Designing a minibinder against MobC

The target is the mobilization protein MobC from an unclassified Pseudomonas.

Target sequence: MPEIEKASDKMVQINAQVPLSQRELLNQKARAAEMNVSQFVSRLITESTVEVTPGISKQLQELNACLGRINSNLNMLAKHANTYRENADALLIHYQLGQIGGDVRSVAELSQAIHLLSRKRKPRSAKKPAKAQQVPA

Starting binder sequence: NILKKLIKFLERLKEFLKKISKLFEDVQESLSIAEDKDGPPSREEVAKVVKEFVKIVKKLLKEFRERLKEILEELEEEEE

Folding the sequences together gives this model.
């Protein structure tokens, strides 16, 4: 019977590009754990979790959905304005404008939230002090 | 640099939102003022104002949605 676990234990190469400071940090952490880099990365894959913070990408996707809703509501408003020439209700036009105004406000709120996330995500590699020789505990 | 592109996009979007908010207020005021004067505005006037508003906003929205899609694609590449 073939050893399925032995096939899953094969050492394979993975390729990734990271900032030089992160590669150095990886080496430091592996050494502190008394592991080679391969062992440390394998341990990270099996034991760590990636903390999911509402990221800029997800907030941008929500922004795009909101912009799409505004576009759809604008199409409906234009169709109603054409009908207004024949059988129109000014109150319905005011209502549709109100809905678009609400969506515009939502876009403004999302834009501000993404802007704040952008400031928190500033690249730290340009801010590393000259004492990068210290190993974080 | 994707972060610079995002910041520039957000700044342009903020200016767009201010412009649209003002246009929105102007359209609502135009409709409300006409209702207070001698009854509803003419059907041609309402249709013309609404069509122009929609035309301007849709053109700008298309530009922003296309730019946003590019930014999302670049963000996905850097995160992978």
């Amino acid at each position: 019977m073939p050893e399925i676990e032995k096939a899953s234990d094969k050492m394979v190469q993975i390729n990734a590009q990271v900032p030089l400071s992160q590669r150095e940090l990886l080496n430091q952490k592996a050494r502190a754990a008394e592991m080679n880099v391969s062992q440390f990365v394998s341990r990270l894959i099996t034991e760590s979790t990636v903390e999911v913070t509402p990221g800029i990408s997800k907030q941008l996707q929500e922004l795009n959905a909101c912009l799409g809703r505004i576009n759809s509501n604008l199409n409906m408003l234009a169709k109603h304005a054409n009908t207004y020439r024949e059988n129109a209700d000014a109150l319905l036009i005011h209502y549709q404008l109100g809905q678009i105004g609400g969506d515009v406000r939502s876009v403004a709120e999302l834009s501000q939230a993404i802007h704040l996330l952008s400031r928190k995500r500033k690249p730290r590699s340009a801010k590393k002090p000259a004492k990068a020789q210290q190993v974080p505990a | 640099n994707i972060l610079k592109k995002l910041i520039k996009f957000l700044e342009r979007l903020k200016e767009f939102l201010k412009k649209i908010s003002k246009l929105f207020e102007d359209v609502q005021e135009s409709l409300s003022i006409a209702e207070d004067k001698d009854g509803p505005p003419s059907r041609e006037e309402v249709a013309k104002v609404v069509k122009e508003f929609v035309k301007i906003v849709k053109k700008l929205l298309k530009e922003f949605r296309e730019r946003l899609k590019e930014i999302l694609e670049e963000l996905e590449e850097e995160e992978e």

All the structures and outcomes that follow are computed predictions about the interface, not measurements.

1. We begin with two replacements in the binder, Leu31Gln in its first helix and Phe53Trp in its second. The starting design, our current lead, has no reliable pose, so neither old residue has known partners. The pair is predicted to impair binding. The candidate's placement is just as uncertain, leaving no contacts to explain the result.

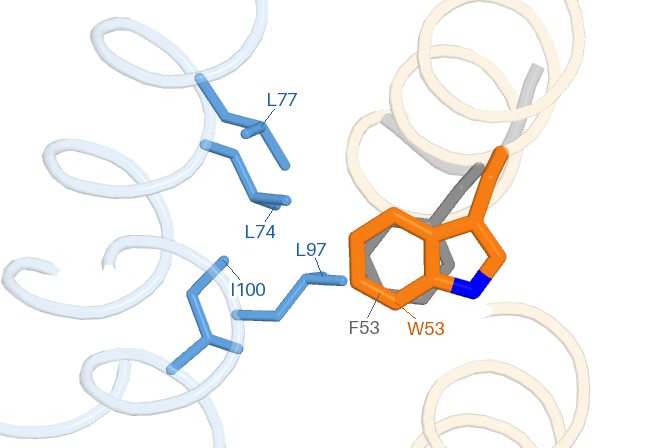
Phe53Trp near target Leu74, Leu77, Leu97 and Ile100, with the old side chain gray, the new one orange and target residues blue. Each close-up shows one of several predicted models, with close polar atoms joined by dashes; the text follows the consensus of the predictions, so the two can differ.

2. Next come Phe9Trp and Leu17Phe, which enlarge two hydrophobic residues in the first helix, both without assigned contacts. This candidate is a poorer predicted binder. It does not settle on the target either, so we cannot tell whether the bulk is responsible.

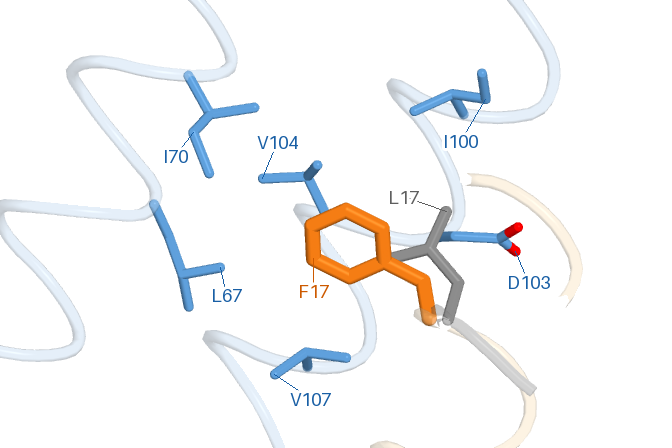
Leu17Phe near target Leu67, Ile100, Val104 and Val107, with the old binder laid onto the new pose.

3. Phe24Tyr adds a hydroxyl in the first helix, and Leu72Asp puts a charge in the second. Again, we cannot say what the old residues touch. We get a predicted loss, and the complex remains too uncertain to interpret.

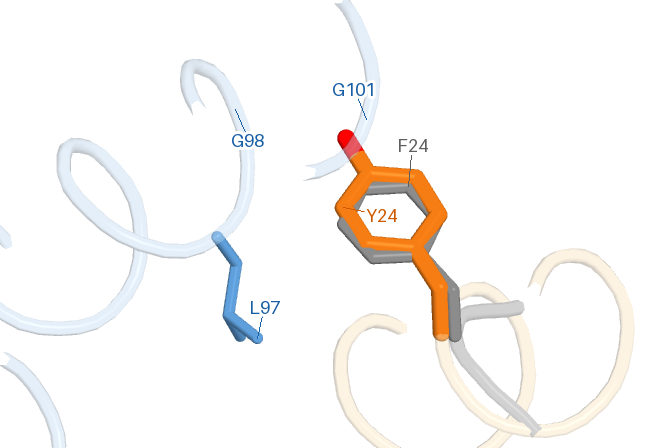
Phe24Tyr beside target Leu97, Gly98 and Gly101.

4. Leu17Met brings in a more flexible side chain and Ile71Ala a much shorter one, at positions with no established partners. The combination is predicted to be deleterious. No dependable pose emerges, and we keep the starting design.

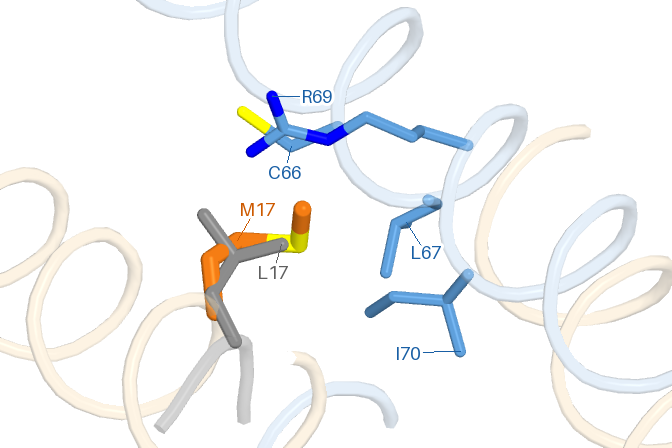
Leu17Met near target Cys66, Leu67, Arg69 and Ile70, with the old binder laid onto the new pose.

5. In the second helix, Lys58Val removes a charge and Leu72His introduces a polar ring. The partners of both original residues are unknown. Together the replacements are predicted to impair binding, and with the binder still unplaced, the cause stays open.

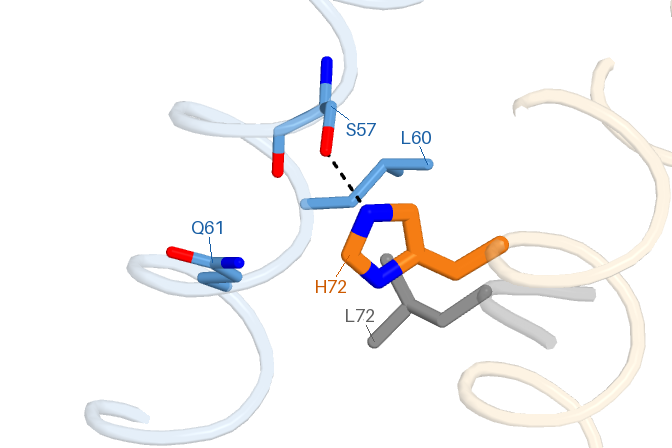
Leu72His beside target Ser57, Leu60 and Gln61.

6. Leu68Tyr swaps a second-helix leucine, also without defined contacts, for a larger aromatic residue. The result is a predicted loss. It belongs to this one replacement, but there is no trustworthy structure to tell us why.

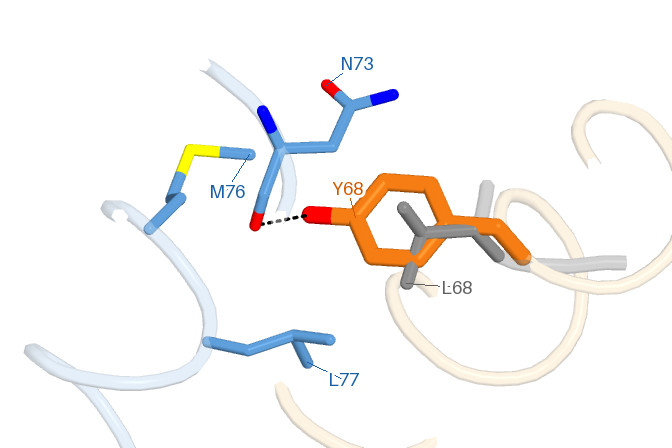
Leu68Tyr near target Asn73, Met76 and Leu77, with the old binder laid onto the new pose.

7. Ala47Leu lengthens a small side chain early in the second helix, where the alanine has no assigned partner. This is predicted to improve binding greatly, and the candidate becomes the current lead. We now have a credible pose, with binder Leu47 resting against target Ala81 and Asn82. The leucine probably reaches a surface that a methyl group cannot, helping to fix the helix in place.

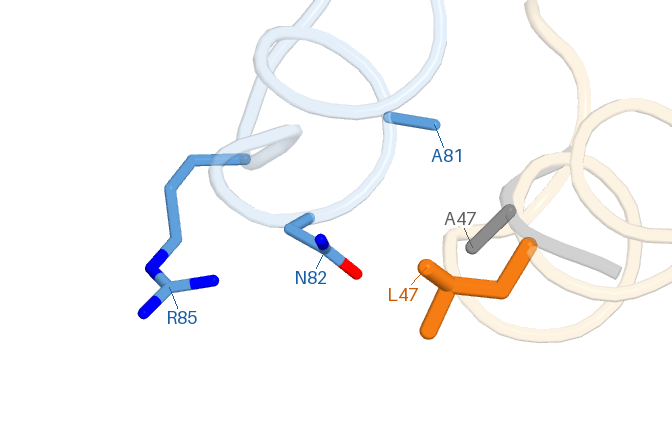
Ala47Leu beside target Ala81, Asn82 and Arg85.

8. On that background we make Arg65Lys and Glu78His. Binder Arg65 lies against target Leu67, while binder Glu78 has no persistent partner. The predicted loss is large, and the pose becomes unreliable again. Lysine keeps the charge but lacks arginine's reach and broad guanidinium group, which may matter, although the histidine could equally contribute.

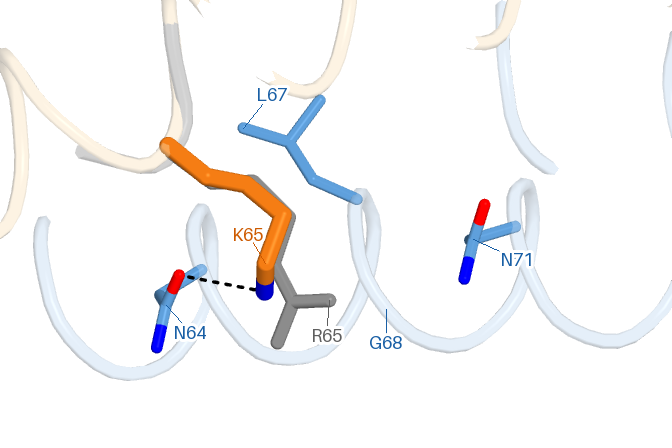
Arg65Lys beside target Asn64, Leu67, Gly68 and Asn71.

9. Now we try Leu3Gln and Leu61Val. Binder Leu3 touches target Arg121, and binder Leu61 sits against target Leu67, Ile70 and Asn71. This candidate is a better predicted binder and takes over as the current lead. Gln3 hydrogen-bonds to the backbone of target Ser118, while Val61 retains only target Leu67. Elsewhere, binder Phe9, Ile20 and Val46 pick up target Leu63, Val104 and Ile93, respectively. A polar tip and a smaller central residue may let the helices seat better, but we cannot divide the credit.

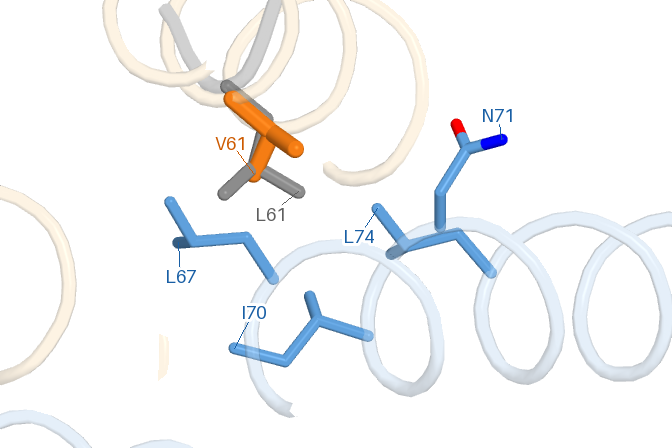
Leu61Val beside target Leu67, Ile70, Asn71 and Leu74.

10. Leu31Ala trims a first-helix residue that has a backbone hydrogen bond to target His94. It is predicted to be strongly deleterious. The alanine only grazes His94, and binder Pro40, Pro41 and Arg43 lose their contacts with target Asn87, Tyr84 and Asn82. New packing by binder Lys51 and Val54 does not compensate. Since alanine has the same backbone, I infer that the leucine side chain helps position this end of the binder.

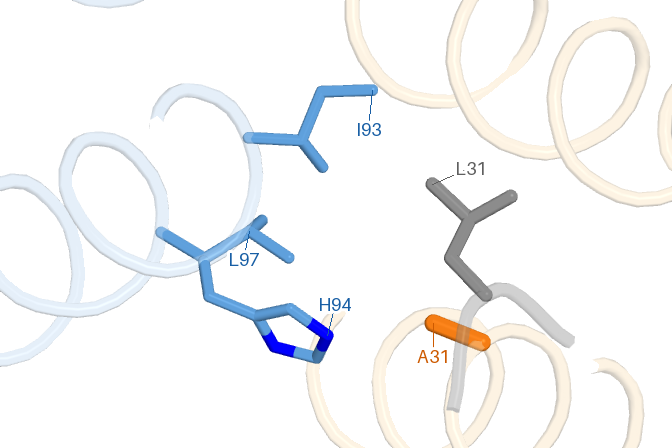
Leu31Ala beside target Ile93, His94 and Leu97.

11. Val46Leu and Leu68Ile both reshape hydrophobic residues in the second helix. Binder Val46 touches target Ala81, Tyr84 and Ile93, and binder Leu68 touches target Leu60, Leu63 and Asn64. We see a predicted gain and carry both forward. Ile68 keeps the same partners, and Leu46 keeps only Tyr84. Binder Leu31 trades its hydrogen bond for packing against target Ile93 and His94, binder Glu35 meets target Ala90, and binder Pro40 and Pro41 lose their contacts. The benefit may come from this repacking, though neither replacement is tested alone.

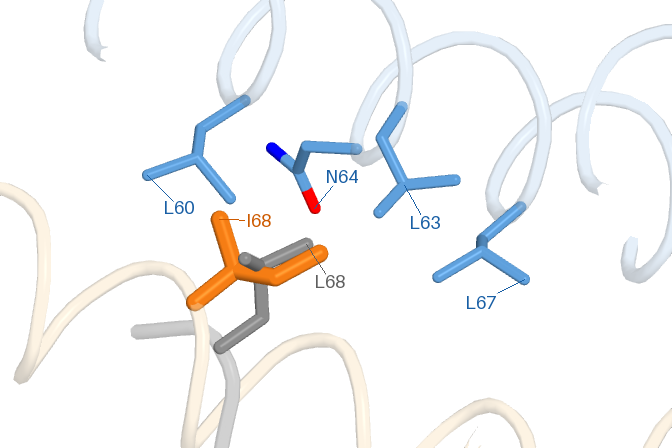
Leu68Ile beside target Leu60, Leu63, Asn64 and Leu67.

12. Val27Tyr and Glu79Tyr introduce two aromatic rings. Binder Val27 packs against target Leu97, whereas binder Glu79 just brushes target Ser57. This is a much poorer predicted binder. Tyr27 loses Leu97 and hardly reaches target His94, and Tyr79 finds no stable partner. Despite some new contacts elsewhere, binder Leu31 loses target Ile93, and binder Glu35 loses target Ala90 and its hydrogen bond to His94. Crowding at position 27 is a plausible explanation, but it is not isolated.

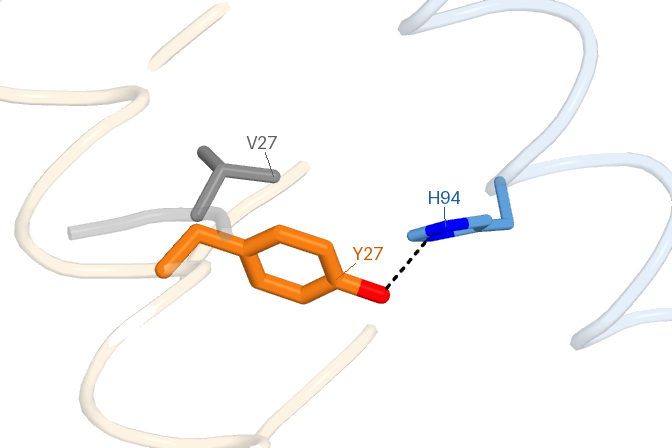
Val27Tyr near target His94, with the old binder laid onto the new pose.

13. Ser32Asn and Glu35Met lie late in the first helix. Binder Ser32 makes no lasting contact. Binder Glu35 touches target Ala90 and His94, hydrogen-bonds to His94, and has a backbone hydrogen bond with target Asn87. The pair is predicted to be neutral, so the current lead stands. Asn32 is also unengaged, and Met35 keeps only Ala90, suggesting that the glutamate's hydrogen bonds are dispensable.

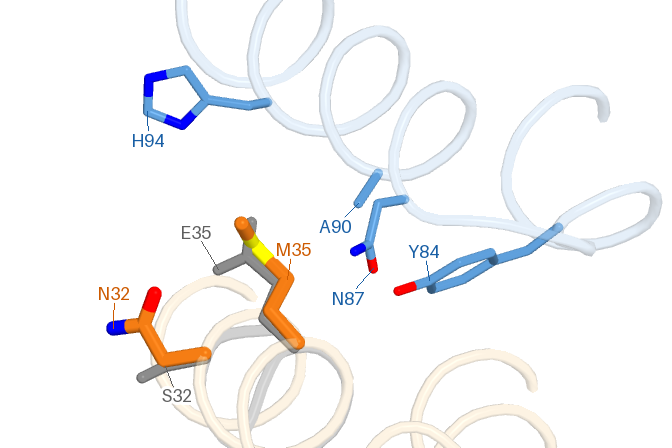
Glu35Met and Ser32Asn near target Tyr84, Asn87, Ala90 and His94.

14. Val57Ala shortens a residue in the middle of the second helix that leans on target Leu74. Predicted binding is essentially unchanged, and we keep the valine. Alanine still reaches Leu74, while binder Leu13 gains target Ser111 and binder Ile20 loses target Val104. A methyl group seems to be enough here.

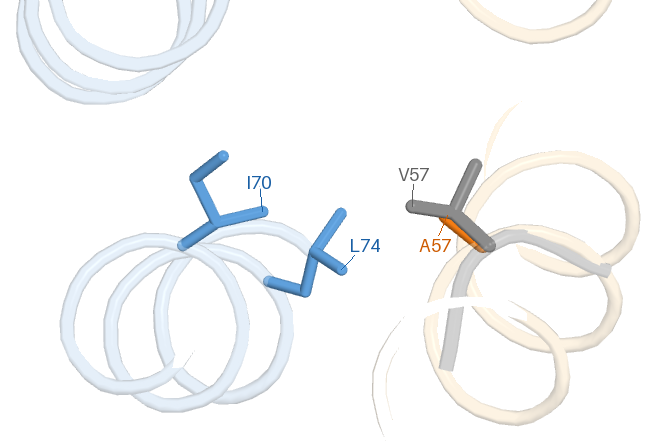
Val57Ala beside target Ile70 and Leu74.

15. Here Glu35Met is paired with Pro40Lys. The glutamate's target partners are Asn87, Ala90 and His94, and the proline, at the start of the second helix, has no consistent contact. There is no clear predicted gain or loss, and the current lead stays. Met35 again rests on Ala90, and Lys40 engages nothing steadily, which may be why its charge is tolerated.

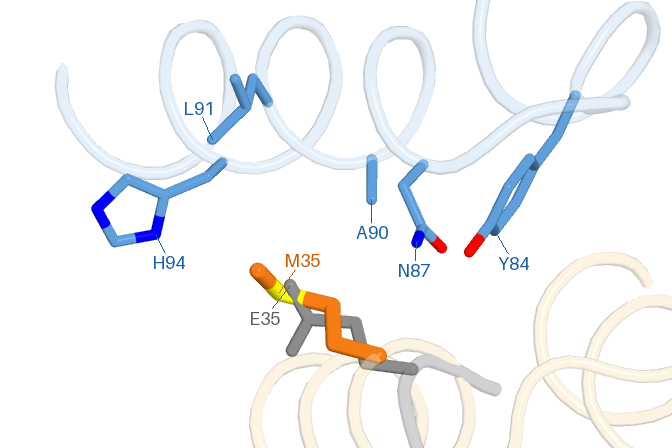
Glu35Met beside target Tyr84, Asn87, Ala90, Leu91 and His94.

16. Glu11Ala and Glu35Met remove two negative charges from the first helix. Binder Glu11 has no regular partner, while Glu35 has the contacts just described. This candidate is predicted to bind about as well as the current lead and is not adopted. Ala11 stays out of the interface and Met35 touches only target Ala90, so neither charge appears essential.

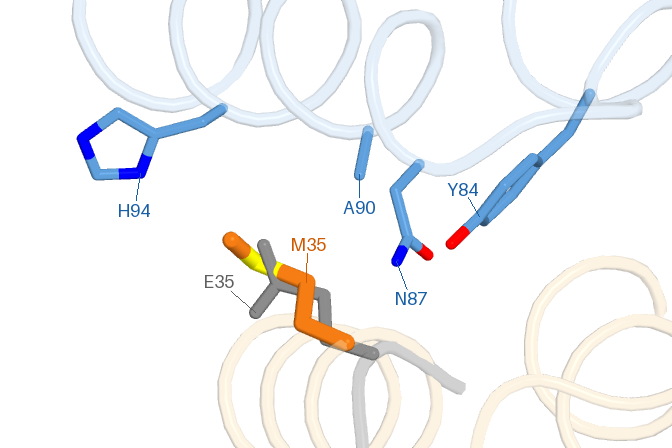
Glu35Met beside target Tyr84, Asn87, Ala90 and His94.

17. We combine Leu31Ala with Arg65Leu. In the current lead, binder Leu31 packs against target Ile93 and His94. Binder Arg65 hydrogen-bonds to the side chain and backbone of target Asn64 and lies along target Leu67 and Gly68. The pair is predicted to impair binding severely, and no reliable pose survives. Leucine cannot make the arginine's side-chain hydrogen bonds, but Leu31Ala alone causes a large predicted loss in an earlier lead, so the arginine's share is uncertain.

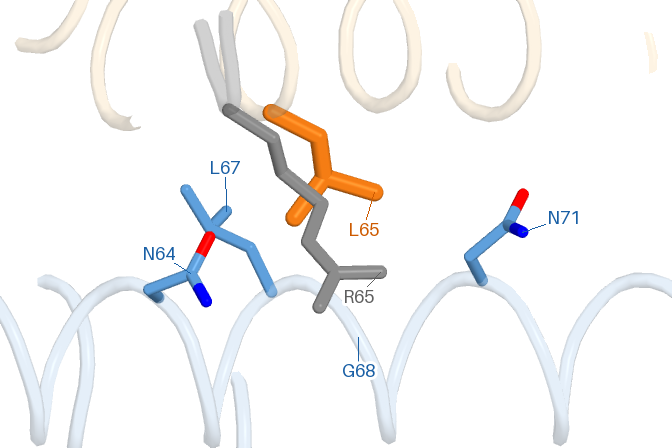
Arg65Leu beside target Asn64, Leu67, Gly68 and Asn71.

18. Ile71Trp places a large ring late in the second helix, where the isoleucine makes only glancing contact with target Leu60. The outcome is a large predicted loss, and the binder's placement becomes uncertain. Such a light contact hardly explains this; tryptophan may crowd the interface or disturb the packing between the binder's own helices.

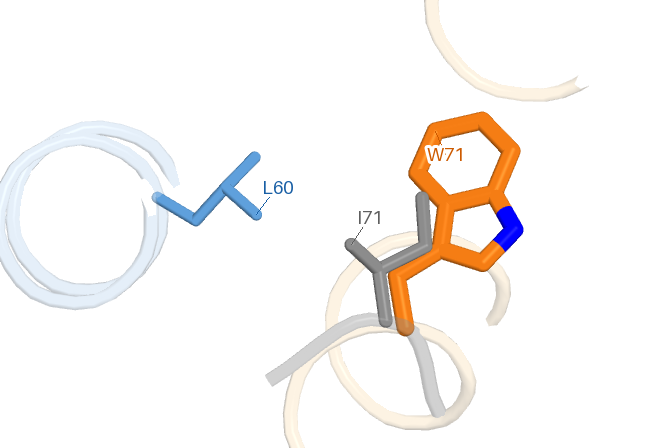
Ile71Trp beside target Leu60.

The best design overall is candidate 11, carrying Leu3Gln, Val46Leu, Ala47Leu, Leu61Val and Leu68Ile. It is a far better predicted binder than the start, with a confidently modelled interface.

Final binder sequence: NIQKKLIKFLERLKEFLKKISKLFEDVQESLSIAEDKDGPPSREELLKVVKEFVKIVKKLVKEFRERIKEILEELEEEEE

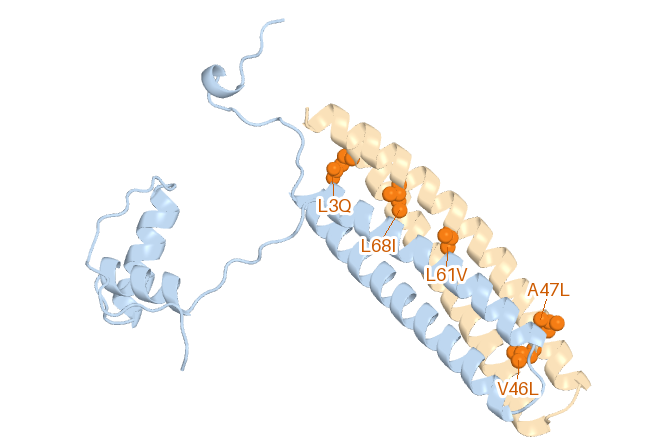
The final complex, with the target pale blue, the binder pale orange and the side chains that differ from the start as orange spheres.

So what does MobC want? The predictions favor two binder helices presenting mostly hydrophobic faces to its helical surface. On the first, Leu6, Phe9, Leu10, Leu13, Leu17, Ile20, Phe24, Val27 and Leu31 cover a strip running from target Ser118 to Ile93, also reaching target Ile56 and Leu63. On the second, Leu46, Leu47, Val50, Phe53, Val54, Val57, Val61, Ile68 and Leu72 follow the target from Tyr84 back to Ser57.

The clearest preferences are for leucine over alanine at binder positions 47 and 31. Medium-sized aliphatic residues suit positions 46, 61 and 68, and position 57 tolerates alanine. Among polar contacts, the models support keeping binder Gln3 by target Ser118, Arg43 by target Arg85, Lys58 by target Asn75, Arg65 by target Asn64, and Glu78 in a salt bridge with target Arg121, though none is tested alone. Positions 11, 32, 35 and 40 appear forgiving.

The predictions argue against shrinking Leu31 or putting tryptophan at 71 and, less certainly, against tyrosine at 27 or replacing Arg65.